# A nanobody against a DUF7684 protein

The starting design is a 126-residue nanobody that sits with its CDR3 loop against a strand and a neighbouring helix of the target, a DUF7684 domain-containing protein from Pseudomonadota. Every structure and binding outcome here comes from computation, not experiment.

Target sequence: MKKIVLLSNKKYSAESEDFLLSLINQGCELICFVGLDCESWEEAMDELAIGDGSNPKYITTTSHPAESLDEVINMAKHMKTGGSNNINVIEV

Starting design: QVQLQESGGGLVMTGGSLRLSCAVSGRTSSIKTVAWFRQAPGKEREFVSGMSWDGSSTYSADSVKDRFTISRDKTKNTVYLQMNSLKPEDTAVYYCAAVGVLLRNDPGDYLLYLYWGQGTQVTVSS

This is the structural model for those sequences.
Amino acid sequence: MKKIVLLSNKKYSAESEDFLLSLINQGCELICFVGLDCESWEEAMDELAIGDGSNPKYITTTSHPAESLDEVINMAKHMKTGGSNNINVIEV
Amino acid sequence: QVQLQESGGGLVMTGGSLRLSCAVSGRTSSIKTVAWFRQAPGKEREFVSGMSWDGSSTYSADSVKDRFTISRDKTKNTVYLQMNSLKPEDTAVYYCAAVGVLLRNDPGDYLLYLYWGQGTQVTVSS
């Protein structure tokens, strides 16, 4: 679970916080947000990765308000991570 | 905020059938995917069968796709796994799992599931 592309169909809200935290805690290295409100989803992920600042998690986040899901998947394949090129595609 | 409770496990002879149930409670409106996983001693947890909460998609591991059927009772918030033609290799603890997202390309990655039951033992004897 190193690379994730998350397609959002709804605005970010706190109800998604536990899921994003689970991705961070399991060692996600890259998450690319695409779709509705994706910039807010990215911002929320960044804030969760920092937490209170005492033990920040290093995760690369991107958001793609003008790109298709397939374009973002292709871009994620070329971004550097610690090993696996497997990409999980998730829709919210 | 979502609780899962499995039931229906037990001892069954080879060739027999069992139906597992998973009672889902709490904020069930937040669930988008539900699945059954199993874990035999000394092995990793493996995907058995999963479905979208609305019932539009189902998926099963190749080893069980002709024998096991996942389904859901929309009125009771209960998920079922019908297991037919059981084999000793099906012996495991079976877990119900759920998550609030749709899994487009890998419903079998157990690390993506946020809510888990405690498991129910299925033992298939020869």

Numbering runs sequentially along each chain, without an antibody scheme. Along the strand, binder Leu102 and Arg104 form backbone hydrogen bonds with target Glu91 and Val89, respectively. Arg104 also makes a salt bridge with Glu91, while binder Asn105 hydrogen-bonds to the backbone of target Ile87 and Val89. On the helix, binder Val99, Val101 and Leu114 gather around target Phe19.

## Trial 1: Leu103 to Ser

Swapping binder Leu103 to Ser brings a large predicted loss. The leucine only grazes target Val89 and Ile90, yet the variant has no reliable pose. Such light contacts do not explain the result.

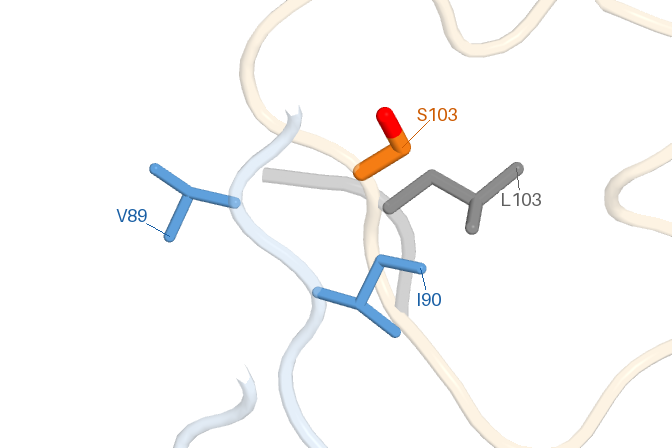
Binder Leu103 (gray) to Ser (orange), beside target Val89 and Ile90 (blue). Each close-up shows one of several predicted models, with close polar atoms joined by dashes; some don't hold up in repeat predictions, and the text doesn't count them.

## Trial 2: Asp106 to Ile

With binder Asp106 changed to Ile, predicted affinity decreases sharply. The aspartate brushes target Asn86 and Asn88, and the variant cannot be placed with confidence. A hydrophobic, branched side chain may suit this polar edge poorly.

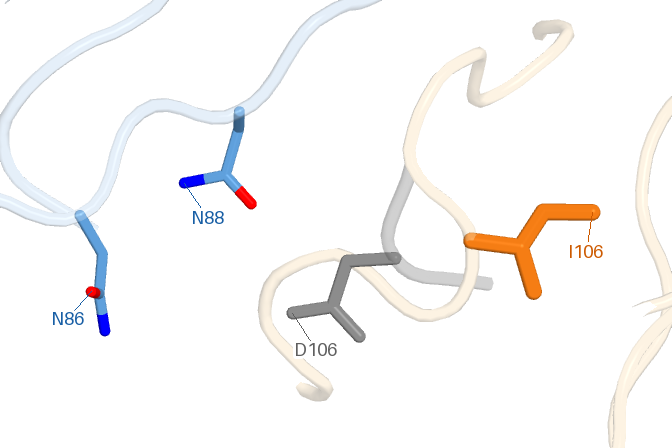
Binder Asp106 to Ile, near target Asn86 and Asn88.

## Trial 3: Asn105 to Met

Changing binder Asn105 to Met is predicted to diminish binding greatly. Methionine still rests against target Val89 but loses the hydrogen bonds to the Ile87 and Val89 backbone. Packing alone apparently cannot replace the amide's bonds.

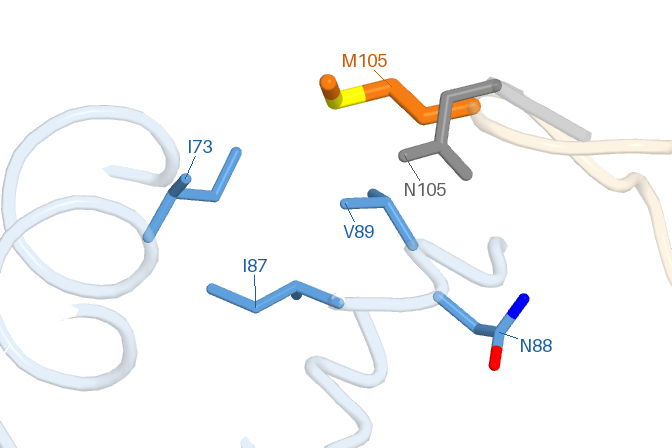
Binder Asn105 to Met, with target Ile87, Asn88 and Val89.

## Trial 4: Leu114 to Glu

Binder Leu114 to Glu gives a predicted loss. Leucine lies against target Asp18 and Phe19, whereas glutamate holds no lasting contact, and binder Val99 also leaves Phe19. Repulsion from Asp18 and reduced hydrophobic cover are plausible causes.

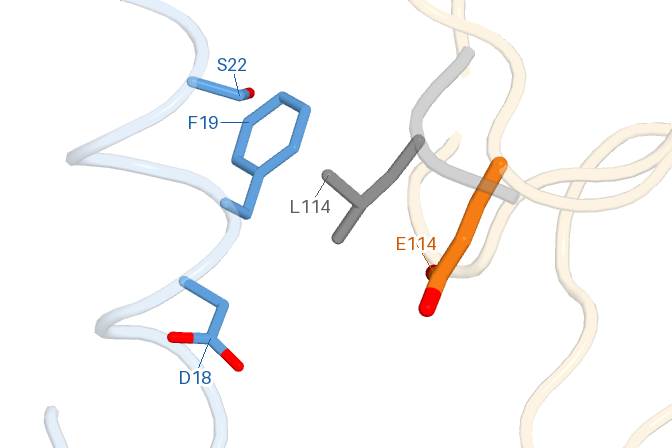
Binder Leu114 to Glu, with target Asp18, Phe19 and Ser22.

## Trial 5: Asp106 to Glu

Swapping binder Asp106 to Glu leaves predicted affinity about level, and the swap is not kept. Glancing contacts shift from target Asn86 and Asn88 to Ile87 and Asn88, suggesting that a longer acid fits but adds nothing.

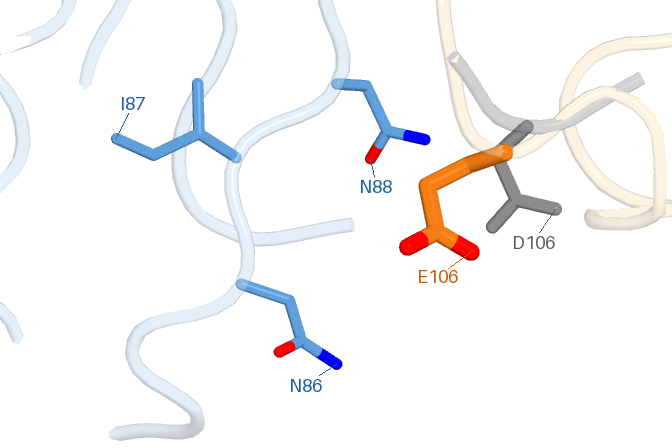
Binder Asp106 to Glu, near target Asn86, Ile87 and Asn88.

## Trial 6: Asn105 to Glu

A large predicted loss follows the swap of binder Asn105 to Glu, and no dependable pose emerges. Unlike asparagine, a charged glutamate side chain cannot donate hydrogen bonds, which probably breaks the link to the backbone of target Ile87 and Val89.

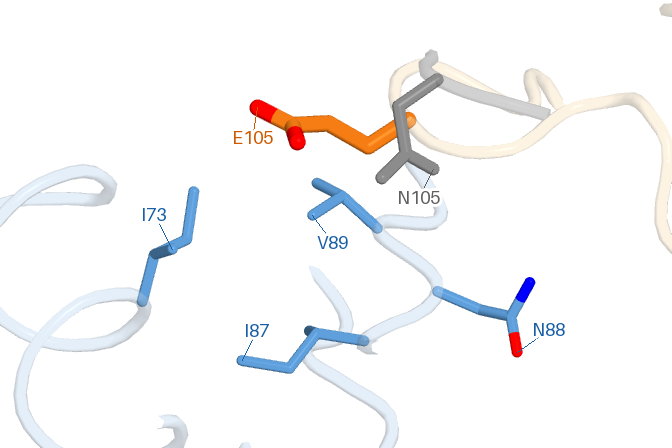
Binder Asn105 to Glu, with target Ile87, Asn88 and Val89.

## Trial 7: Leu103 to Ser, Asp109 to Asn, Leu111 to Ile

Together, binder Leu103 to Ser, Asp109 to Asn and Leu111 to Ile are predicted to boost binding, and all three enter the working design. Ile111 keeps leucine's packing and backbone hydrogen bond with target Gln26 and also reaches target Met1. Binder Asn109 skims Met1 but no longer target Asn88, Ser103 remains peripheral, and binder Leu112 gains contact with target Phe19.

No single swap can take the credit. Ser103 alone was strongly unfavourable, so its effect evidently depends on its neighbours.

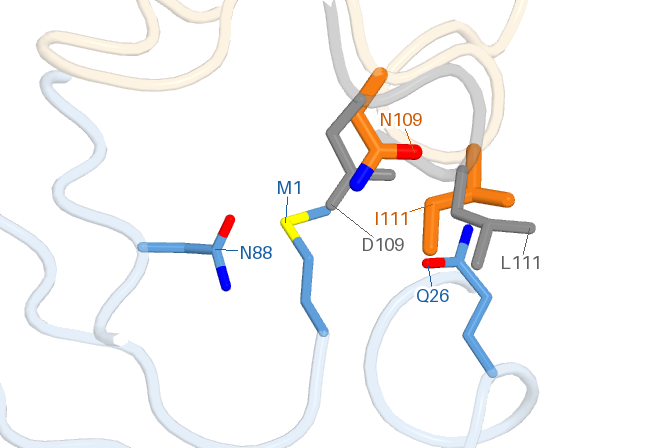
Binder Leu111 to Ile and Asp109 to Asn, with target Met1, Gln26 and Asn88.

## Trial 8: Gly100 to Asn

When binder Gly100 becomes Asn, predicted affinity increases, and the swap is kept. Glycine has no stable contact, while asparagine hydrogen-bonds to the backbone of target Glu15, probably adding an anchor on the helix.

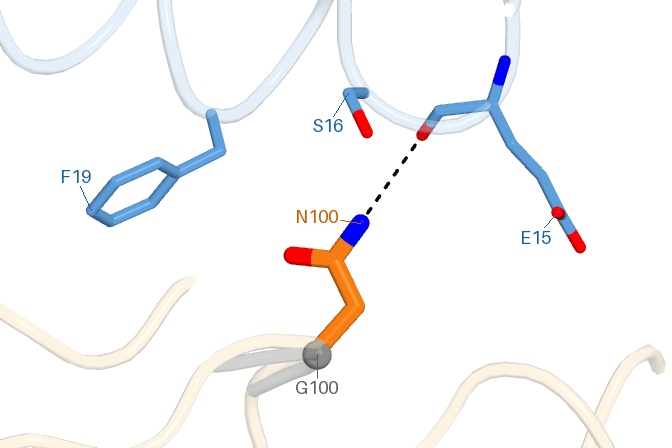
Binder Gly100 to Asn, with target Glu15, Ser16 and Phe19.

## Trial 9: Ser103 to Gly

Binder Ser103 to Gly produces a steep predicted loss against the working design. Serine hardly meets target Val89 and Ile90, so contacts do not explain why the variant lacks a reliable pose. Glycine may make the loop too flexible.

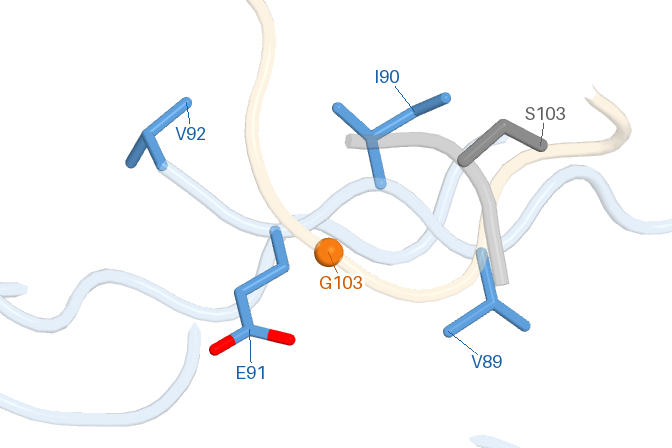
Binder Ser103 to Gly, laid onto the earlier design's pose beside target Val89 through Val92.

## Trial 10: Leu114 to Arg

Swapping binder Leu114 to Arg is predicted to diminish binding markedly. Arginine keeps target Phe19 and trades Asp18 for Ser22, but binder Asn100 loses its bond to target Glu15, and binder Ile111 leaves target Met1. Both charges fare worse here than leucine, suggesting a preference for a nonpolar side chain.

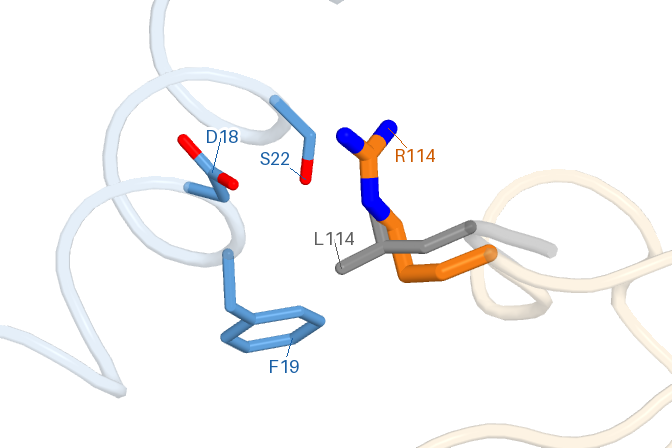
Binder Leu114 to Arg, with target Asp18, Phe19 and Ser22.

## Trial 11: Ile111 to Asp

Binder Ile111 to Asp yields a predicted gain and joins the working design. Aspartate gives up target Met1 but retains the packing and backbone hydrogen bond with Gln26. Elsewhere, binder Asn109 gains a hydrogen bond to target Asn88, while binder Leu102 stops packing against target Glu91. The new bond may outweigh the lost packing.

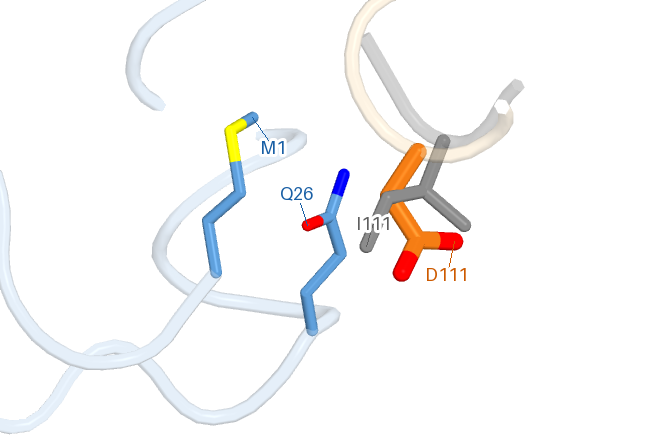
Binder Ile111 to Asp, with target Met1 and Gln26.

## Trial 12: Tyr115 to Gln

With binder Tyr115 changed to Gln, predicted affinity is essentially unchanged, so tyrosine stays. Its faint contact with target Asp18 disappears, as does the bond from binder Asn109 to target Asn88. That bond is therefore unlikely to explain the previous trial by itself.

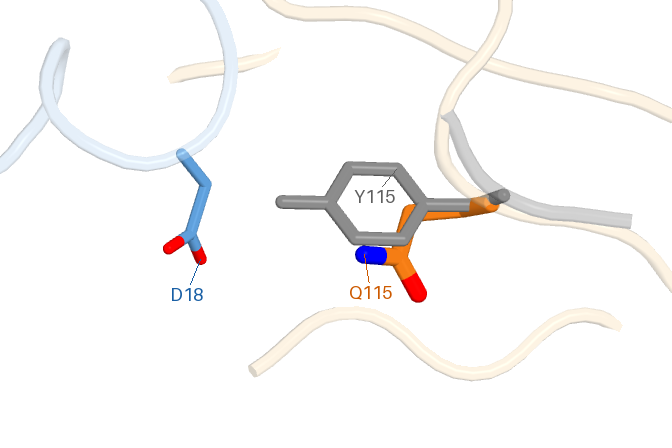
Binder Tyr115 to Gln, near target Asp18.

## Trial 13: Leu112 to Trp

On swapping binder Leu112 to Trp, predicted affinity decreases greatly. Tryptophan keeps target Met1 and Phe19 and adds Ile4, Leu23, Asn88 and Ile90, while binder Arg104 gains packing with target Glu91. However, binder Val101 and Asn105 lose their packing with target Ile90 and Val89, respectively, and binder Asn109 loses its hydrogen bond. The bulky ring probably displaces the loop along the strand.

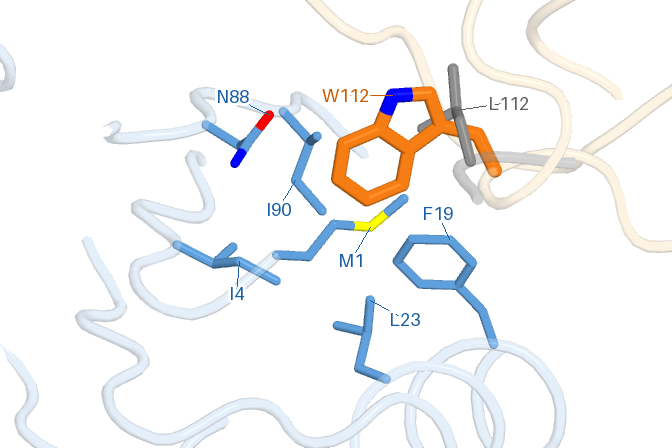
Binder Leu112 to Trp, among target Met1, Ile4, Phe19, Leu23, Asn88 and Ile90.

## Trial 14: Asn100 to Asp, Arg104 to Gly, Asn105 to Gln

Combining binder Asn100 to Asp, Arg104 to Gly and Asn105 to Gln causes a large predicted loss, with no trustworthy pose. Aspartate brings negative charge near target Glu15, glycine removes the salt bridge to target Glu91, and glutamine may overreach the strand's backbone. Their separate contributions are unknown.

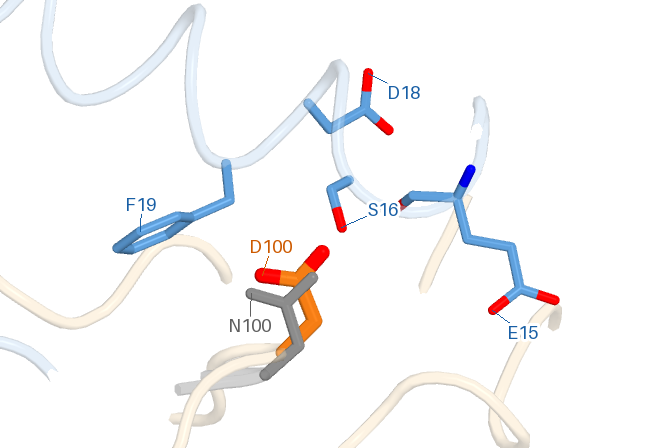
Binder Asn100 to Asp, with target Glu15, Ser16, Asp18 and Phe19.

## Trial 15: Leu102 to Asn, Arg104 to Gly, Leu112 to Tyr

Binder Leu102 to Asn, Arg104 to Gly and Leu112 to Tyr are jointly predicted to diminish binding severely, and the pose becomes uncertain. Glycine cannot supply arginine's salt bridge or side-chain packing near target Leu69 and Val89. Tyrosine may crowd target Met1 and Phe19, and asparagine may disturb the backbone pairing with target Glu91, but none is tested alone.

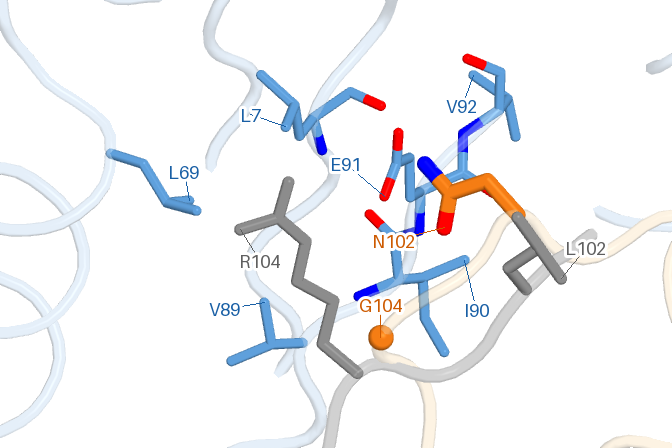
Binder Leu102 to Asn and Arg104 to Gly, laid onto the earlier design's pose near target Leu69, Val89 and Glu91.

## Trial 16: Asn105 to His

Changing binder Asn105 to His results in a large predicted loss. Histidine stays against target Val89 but forfeits the bonds to the strand's backbone. Binder Asn109 also loses its bond, although binder Leu102 regains packing with target Glu91. The ring can donate a hydrogen bond, but apparently lacks the geometry needed here.

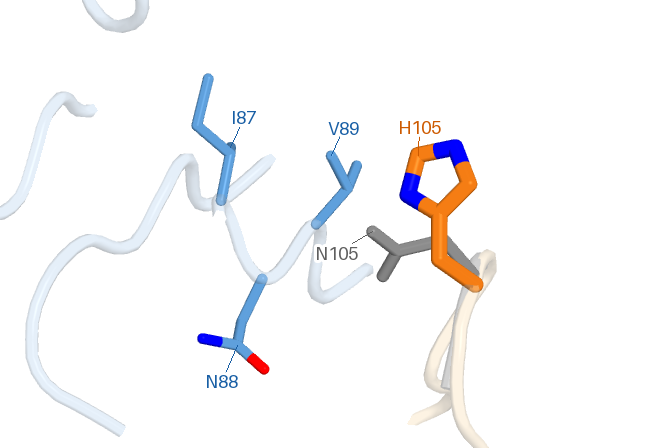
Binder Asn105 to His, with target Ile87, Asn88 and Val89.

## The final design

The best design is the working design from trial 11, carrying Gly100 to Asn, Leu103 to Ser, Asp109 to Asn and Leu111 to Asp. It shows a large predicted gain over the start, with a confidently modelled interface.

Final sequence: QVQLQESGGGLVMTGGSLRLSCAVSGRTSSIKTVAWFRQAPGKEREFVSGMSWDGSSTYSADSVKDRFTISRDKTKNTVYLQMNSLKPEDTAVYYCAAVNVLSRNDPGNYDLYLYWGQGTQVTVSS

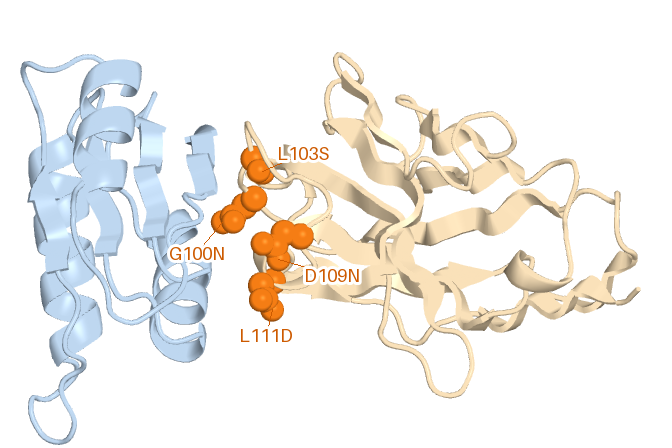
The final complex, with the target pale blue, the binder pale orange and side chains that differ from the start as orange spheres.

## What this target wants from a binder

The predictions favour a loop that pairs with the target strand while covering target Phe19. On the strand, they favour keeping the backbone bonds of binder Leu102 and Arg104, along with the salt bridge to target Glu91, although neither residue is swapped alone. Binder Asn105 is the clearest preference: its short amide bonds to the target backbone, and Met, Glu and His all bring large predicted losses.

Around Phe19, the favoured design uses moderately sized aliphatic side chains at binder positions 99, 101, 112 and 114, avoiding tryptophan at 112 and charge at 114. At the rim, the predictions favour binder Asn100 for reaching the backbone of target Glu15, and binder Asp111 beside target Gln26. Binder position 106 accepts either acid but not isoleucine. Position 103 deserves caution despite its slight contacts: glycine is disfavoured, and serine is tolerated only alongside other swaps.